# Nanobody design review: a rhodanese domain-containing protein

Target, a rhodanese domain-containing protein from Bacteria candidate phyla: MKPKDLKSKITNKEEFILLDVREREEFEPENTIPGAQNMPMGKVFLEAAKGNLPKDKKIITICKKGGRCEIVARELEKKGYDIEHLEGGIDAWKEEAS

Starting nanobody, numbered sequentially along the chain: QVQLQESGGGLVQAGSSLRLACAATGSTSNIIYMGWYRQAPGKQRGMVAIIADDGDPGYADSVKGRFTISRDNAKNTVYLQMNSLKPEDTATYYCHALALEDDDGSEELYDYWGQGTQVTVSS

In silico complex, binder last:
């Protein structure tokens, strides 16, 4: 999805899970999108295999430029998750806000 | 590519213990996690225990508190200590590795499986 689509979901208070798939060292509450939780790419795959990720809720993945979050979304979609990545990542989100 | 070699299965009585081992060779630096799945006749293959390279484990509810997974990163080997075995634990146990590999400029997930080792628990 594009940054404006995510802004609409947030503004409309839609229900979804927002995952920042960057490594823990890259994550700060102030350098992500409001409501995001940090779950590094490898941890996302581990939690999916453990059955700890819901298939009945929308999941949106974010990272800095959209690369890692695209890999996560693409691979979990193959496994039946309702999941998308943020195109262009956090950098594109910040550009949309300005 | 990853190759997986299992060992340690067998026939035991209920209440006994077994220890499974799985050694990974090949392109092991791309492994996200390793672990054990099991399949009884007529059932789907299900996760038993998985562990990431940082030691973070996950367990199926049916084995929690009885099975312990551990990892020796120097040997690229995972171990499953199975205590208090029950007849319901009877299955073929498969080593599994999930790897993120570069395939012609695109990263893809690959599932690697061992040949399986039989664990049979008699009452």
């Amino acid at each position: 999805m594009k940054p404006k689509d995510l802004k609409s979901k947030i503004t409309n208070k839609e229900e979804f899970i927002l995952l920042d798939v960057r490594e823990r060292e890259e994550f700060e509450p102030e350098n992500t999108i409001p409501g995001a939780q940090n779950m590094p790419m490898g941890k996302v795959f581990l939690e999916a295999a453990k059955g700890n990720l819901p298939k009945d809720k929308k999941i949106i993945t974010i990272c800095k430029k959209g690369g890692r979050c695209e890999i996560v979304a693409r691979e979990l979609e193959k496994k039946g998750y309702d999941i998308e990545h943020l195109e262009g990542g956090i950098d594109a989100w910040k550009e949309e806000a300005s | 590519q990853v190759q997986l070699q299992e060992s340690g299965g067998g026939l035991v009585q209920a209440g006994s213990s077994l220890r499974l081992a799985c050694a990974a060779t090949g392109s092991t630096s791309n492994i996200i996690y390793m672990g054990w799945y099991r399949q009884a006749p007529g059932k789907q293959r299900g996760m038993v225990a998985i562990i990431a390279d940082d030691g973070d484990p996950g367990y199926a509810d049916s084995v929690k508190g009885r099975f312990t997974i551990s990892r020796d990163n120097a040997k690229n080997t995972v171990y499953l200590q199975m205590n208090s075995l029950k007849p319901e634990d009877t299955a073929t146990y498969y080593c599994h590795a999930l790897a993120l590999e570069d395939d012609d400029g695109s990263e893809e997930l690959y599932d690697y499986w061992g040949q399986g080792t039989q664990v049979t628990v008699s009452s």

All structures and binding effects described here are computed, not measured.

Candidate 1 applies Y33F/D56Y/L109M to the starting design, the initial lead. Binder Tyr33 in CDR1 rests on target Leu46 and Ala49, and binder Leu109 in CDR3 on target Phe45 and Glu75. Binder Asp56 in CDR2 forms a salt bridge with target Lys43, touches Leu46 and lies near the like-charged Glu47. If the binder acquires these mutations, the complex is predicted to be far less stable, and the lead stands. No reliable pose emerges. Losing the salt bridge is a plausible cost, but the effects of the mutations cannot be separated.

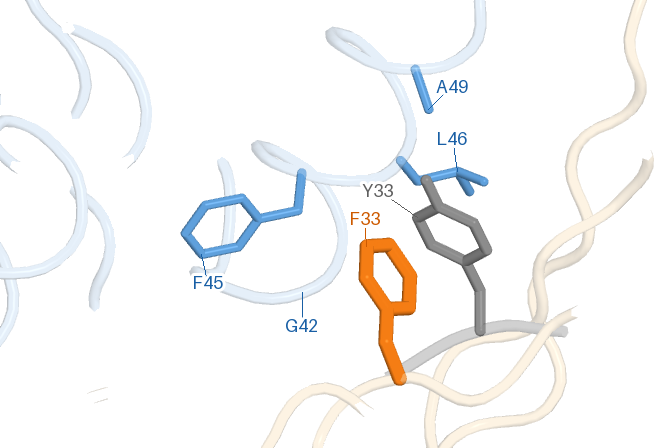
Y33F near target Gly42, Phe45, Leu46 and Ala49, with the old side chain gray, the new one orange and target residues blue. In every panel, a dashed line is a polar contact in that particular model; the text follows the consensus of the predictions, so the two can differ.

Candidate 2 is I50P. Binder Ile50 in CDR2 lies against Leu46 and Lys50 on a target helix. Grafting I50P onto the current lead leaves its predicted grip about the same, and the mutation is not kept. The proline still meets target Leu46 but not Lys50. Nearby contacts reshuffle, with binder Ile32 reaching target Met41 and binder Tyr33 leaving target Ala49, among others. A compact nonpolar residue that covers target Leu46 may be enough here.

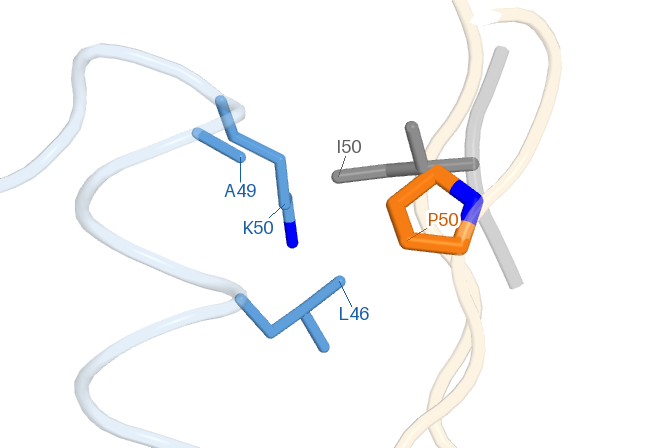
I50P with target Leu46, Ala49 and Lys50.

Candidate 3 is I32T. Binder Ile32 in CDR1 sits against target Gly42 and Phe45. The predicted call on I32T is weaker binding, so the current lead stays. The variant has no dependable pose to inspect. Threonine keeps the branched shape but is shorter and carries a hydroxyl, which probably suits this nonpolar patch poorly.

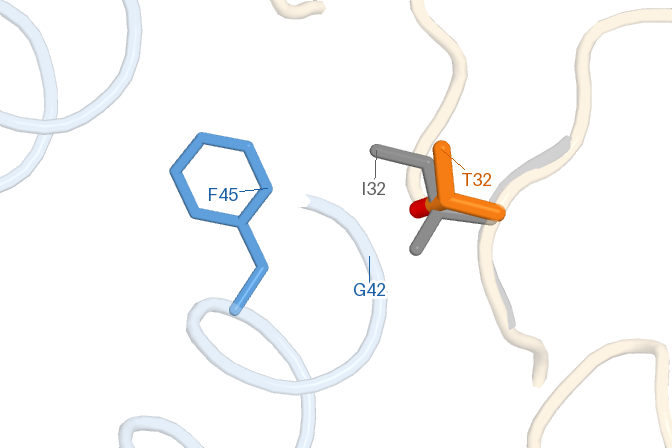
I32T laid onto the earlier design's pose, with target Gly42 and Phe45.

Candidate 4 is A99S. Binder Ala99 in CDR3 has no persistent contact with the target. Set against the current lead, the A99S variant is predicted to bind better, and it becomes the lead. The serine makes no steady contact either, while binder Met47 and Ile50 both lose their packing on target Lys50. The contacts do not explain the gain, though an effect on the loop's shape is possible.

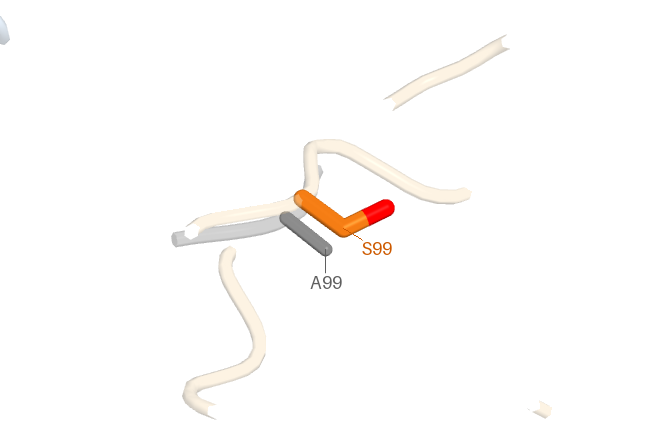
A99S, with no target residue close enough to be drawn.

Candidate 5 is I32V, at the binder isoleucine that covers target Gly42 and Phe45. With I32V in place, the binder is predicted to underperform the current lead, and the mutation is dropped. Valine only grazes target Met41 and Gly42, although binder Leu100 picks up target Arg68. In this background, the shorter side chain seems to leave the patch poorly covered.

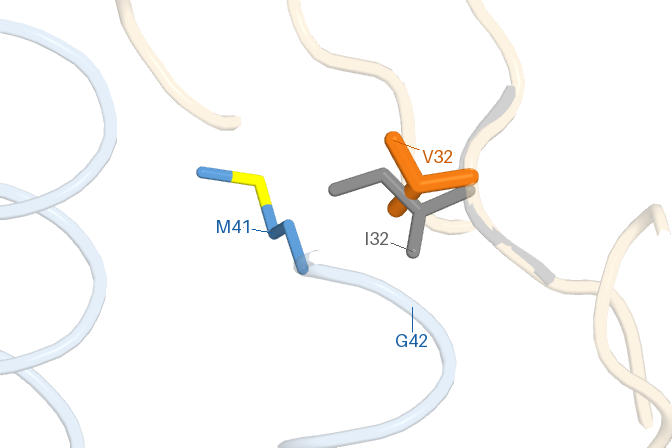
I32V with target Met41 and Gly42, the old binder laid onto the new pose.

Candidate 6 is L109H. Binder Leu109 packs against target Phe45 and Glu75, bridging helical parts of the surface. Should the binder acquire L109H, the complex is expected to be much less stable, so the current lead remains. No trustworthy pose is found. A flat, polar imidazole is probably a poor substitute for leucine against the target's phenyl ring, even with a glutamate nearby as a possible partner.

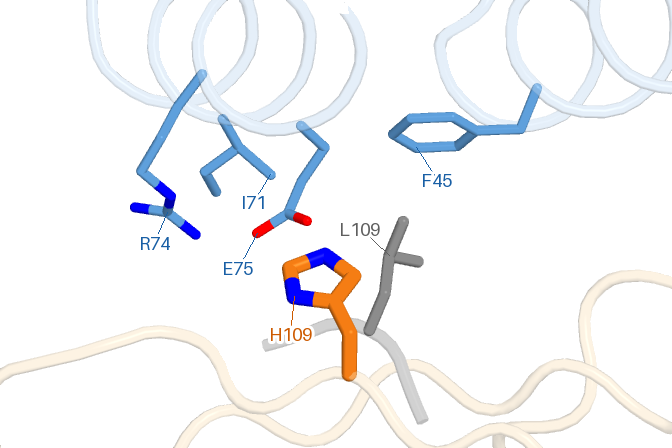
L109H laid onto the earlier design's pose, with target Phe45, Ile71, Arg74 and Glu75.

Candidate 7 is I32V/G58R/L98I. Binder Ile32 contacts target Gly42 and Phe45, binder Gly58 in CDR2 just brushes target Lys50, and binder Leu98 in CDR3 lightly touches target Phe45. Grafting the set onto the current lead greatly loosens its predicted grip, and none of it is kept. The pose is too uncertain to read. I32V was already unfavorable alone on this lead, and an arginine beside target Lys50 could add crowding and charge repulsion, but the further loss cannot be assigned.

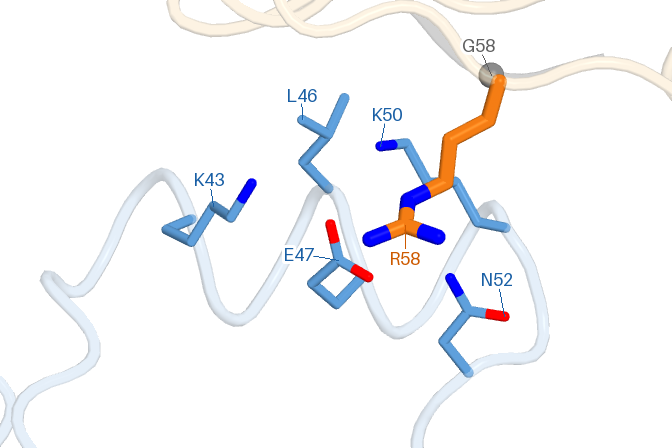
G58R laid onto the earlier design's pose, with target Lys43, Leu46, Glu47, Lys50 and Asn52.

Candidate 8 is I50W/L100W/L109M. Binder Ile50 now rests on target Leu46 and Ala49, binder Leu100 in CDR3 on target Met41 and Ile71, and binder Leu109 on target Phe45 and Glu75. The call on this combination is far worse predicted binding, and the current lead holds. No credible pose results. The tryptophans may be too bulky for sites that aliphatic residues already fill. L109M also appeared in candidate 1, but it is not isolated in either case.

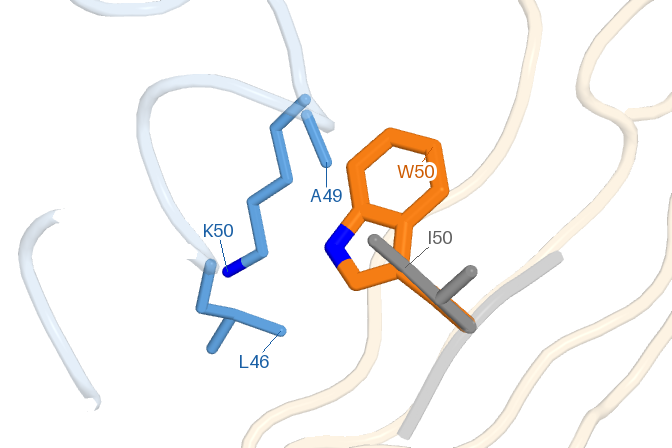
I50W laid onto the earlier design's pose, with target Leu46, Ala49 and Lys50.

Candidate 9 is D56E. In the current lead, binder Asp56 forms salt bridges with target Lys43 and Lys50, touches Leu46 and sits close to Glu47. Compared with that lead, the D56E variant has inferior predicted binding and is set aside. Glutamate keeps the bridge to target Lys43 and packs against that residue and Leu46, but it loses Lys50 and remains near Glu47. Since the charge is unchanged, the shorter aspartate probably places its carboxylate better between the lysines.

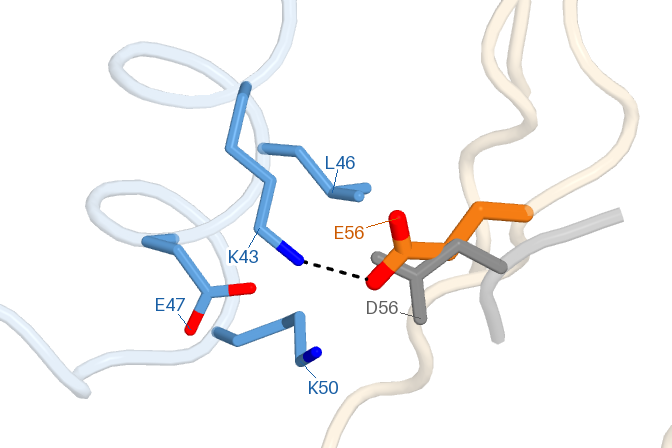
D56E with target Lys43, Leu46, Glu47 and Lys50.

Candidate 10 is E108R. Binder Glu108 in CDR3 lies near target Glu75, which carries the same charge. With E108R in place, the binder is predicted to outbind the current lead and takes its place. Relief of the repulsion between acids is a plausible reason. However, the arginine forms no salt bridge and sits near the like-charged target Arg74, so the contacts explain the gain only in part.

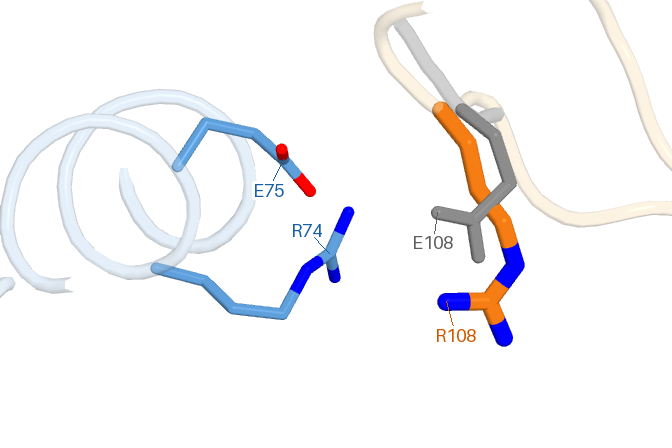
E108R with target Arg74 and Glu75.

Candidate 11 is G58L. Binder Gly58 has no side chain and only skims target Lys50. Assuming the binder takes on G58L, the modelled complex is less stable, and the current lead is retained. Leucine packs against target Leu46, Ala49 and Lys50, but the pose shifts. Binder Tyr33 moves from target Leu46 and Ala49 to Phe45, and binder Ile50 loses target Ala49. Binder Ile32 gains target Met41, and binder Asp54 forms a salt bridge with target Arg24. A side chain this large may win its contacts by displacing its neighbors.

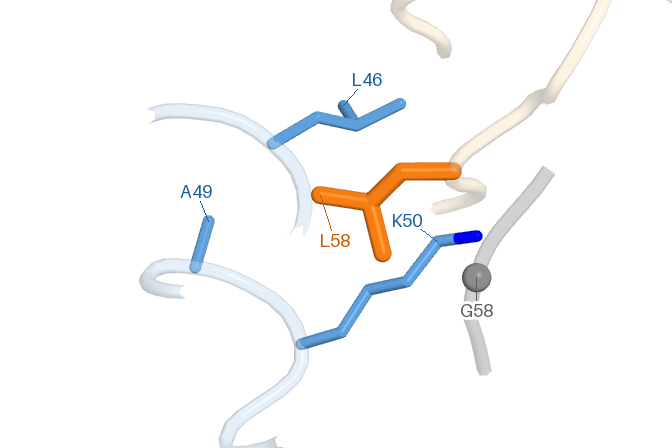
G58L with target Leu46, Ala49 and Lys50.

Candidate 12 is L98F. Binder Leu98 makes only glancing contact with target Phe45. Grafting L98F onto the current lead sharply weakens its predicted hold, so leucine stays. The new ring does pack on target Phe45, and binder Leu109 gains target Ile71. Meanwhile binder Ala52 leaves target Leu46, and binder Glu107 loses a backbone hydrogen bond to target Arg74. The rigid ring may act as a wedge, although these contact changes look modest for so large a loss.

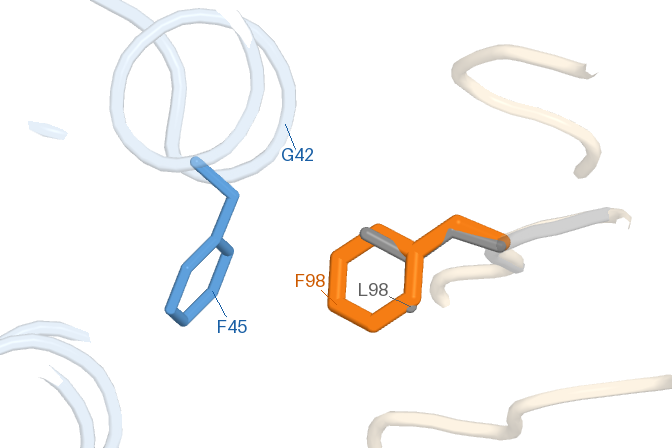
L98F with target Gly42 and Phe45, the old binder laid onto the new pose.

Candidate 13 is P57A. Binder Pro57 in CDR2 makes a backbone hydrogen bond to target Lys50. For P57A the predicted call is better binding, and this becomes the current lead. Alanine keeps only faint contact with target Lys50, and binder Ala52 stops packing on target Leu46, so the contacts do not account for the improvement. Removing proline's backbone constraint may let the loop settle more comfortably.

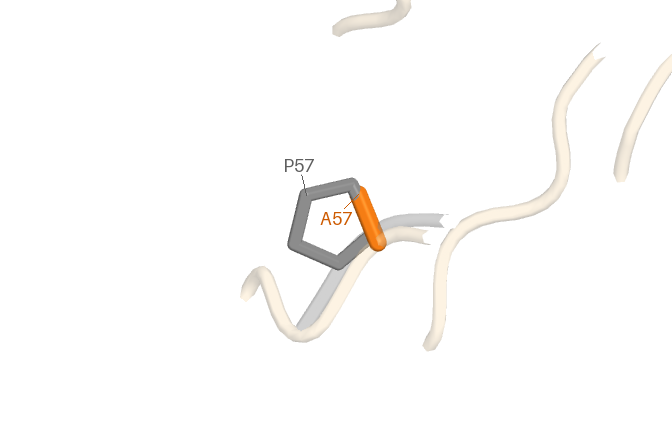
P57A, with no target residue near enough to be drawn.

Candidate 14 returns to I32V on the updated lead, where binder Ile32 still meets target Gly42 and Phe45. Set against the current lead, the variant is about equal in predicted binding, and isoleucine is kept. Valine packs on target Gly42 but not Phe45. The same mutation was unfavorable in candidate 5, so its cost seems to depend on the rest of the binder.

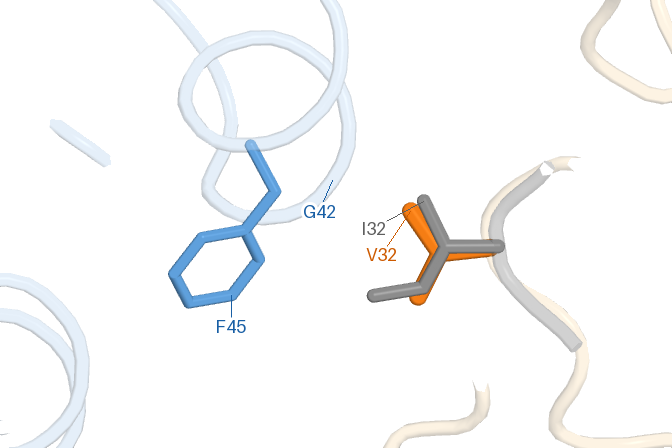
I32V with target Gly42 and Phe45.

Candidate 15 is A52L/G58A/D103Y. In CDR2, binder Ala52 is just within reach of target Leu46, and binder Gly58 of target Lys50. Binder Asp103 in CDR3 has no steady target contact. With these mutations in place, the binder is predicted to outbind the current lead, and all are carried forward. Binder Leu52 covers target Gly42, Lys43 and Leu46, binder Ala58 meets target Leu46 and Lys50, and binder Tyr103 makes no lasting contact. The pose shifts: binder Ile32 trades target Gly42 and Phe45 for Met41, binder Tyr33 trades target Leu46 for Phe45, and binder Leu100 gains target Arg68. Fuller nonpolar packing around target Leu46 is a likely contributor, but no single mutation can be credited.

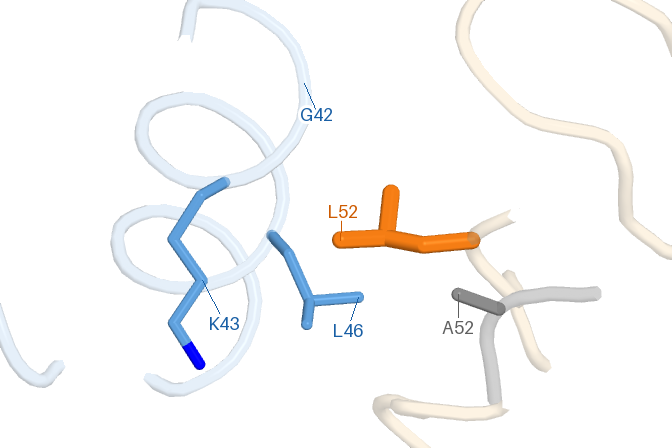
A52L with target Gly42, Lys43 and Leu46.

Candidate 16 is I32D/I50R/D56G. Binder Ile32 now lies on target Met41 and binder Ile50 on target Leu46. Binder Asp56 bridges target Lys43 and Lys50 while touching Leu46 near Glu47. If the binder acquires this set, the complex is predicted to be far less stable, and the current lead is unchanged. No reliable pose is obtained. The set puts charges on nonpolar contacts and removes the acid between the target's lysines, and any of these changes could contribute.

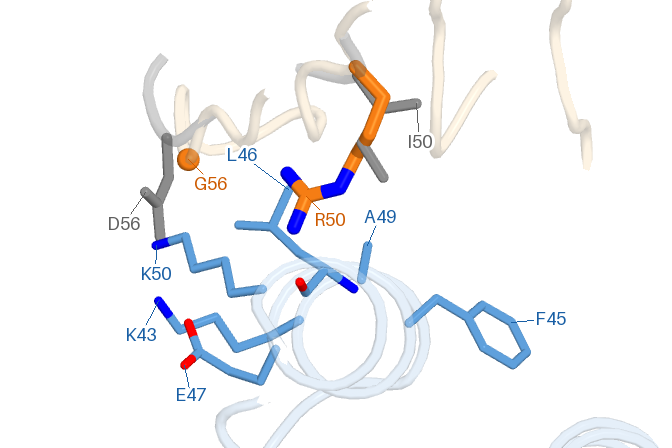
D56G and I50R laid onto the earlier design's pose, with target Lys43, Phe45, Leu46, Glu47, Ala49 and Lys50.

The best design overall is candidate 15, which carries A52L/P57A/G58A/A99S/D103Y/E108R. It is predicted to bind far better than the starting nanobody, and its interface is modelled with confidence.

Final sequence: QVQLQESGGGLVQAGSSLRLACAATGSTSNIIYMGWYRQAPGKQRGMVAIILDDGDAAYADSVKGRFTISRDNAKNTVYLQMNSLKPEDTATYYCHALSLEDYDGSERLYDYWGQGTQVTVSS

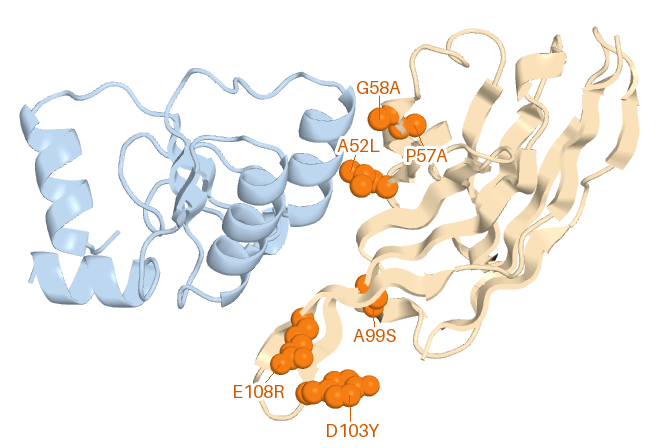
The final complex, with the target pale blue, the binder pale orange and side chains that differ from the start shown as orange spheres.

The predictions favor a binder that covers the target's helical surface around Met41, Phe45 and Leu46 with mostly aliphatic side chains of moderate size. In CDR2, binder Ile50, Leu52 and Ala58 surround target Leu46, and binder Asp56 supplies a short acid between target Lys43 and Lys50. Binder Tyr33, Leu98 and Leu109 gather on target Phe45, with Leu109 also reaching target Ile71 and Glu75. Binder Ile32 and Leu100 cover target Met41, and Leu100 extends to target Arg68. At the margins, the predictions prefer arginine to glutamate at binder position 108, and favor binder Ala57 and Ser99 for reasons the contacts do not reveal.

The predictions disfavor polar replacements at binder positions 32 and 109, a longer acid at 56, leucine at 58 and phenylalanine at 98. Tryptophans or new charges on the nonpolar patch also fare badly, though they were tried only in combinations. Added bulk appears useful only where there is room for it, since a residue can gain contacts of its own while predicted binding falls.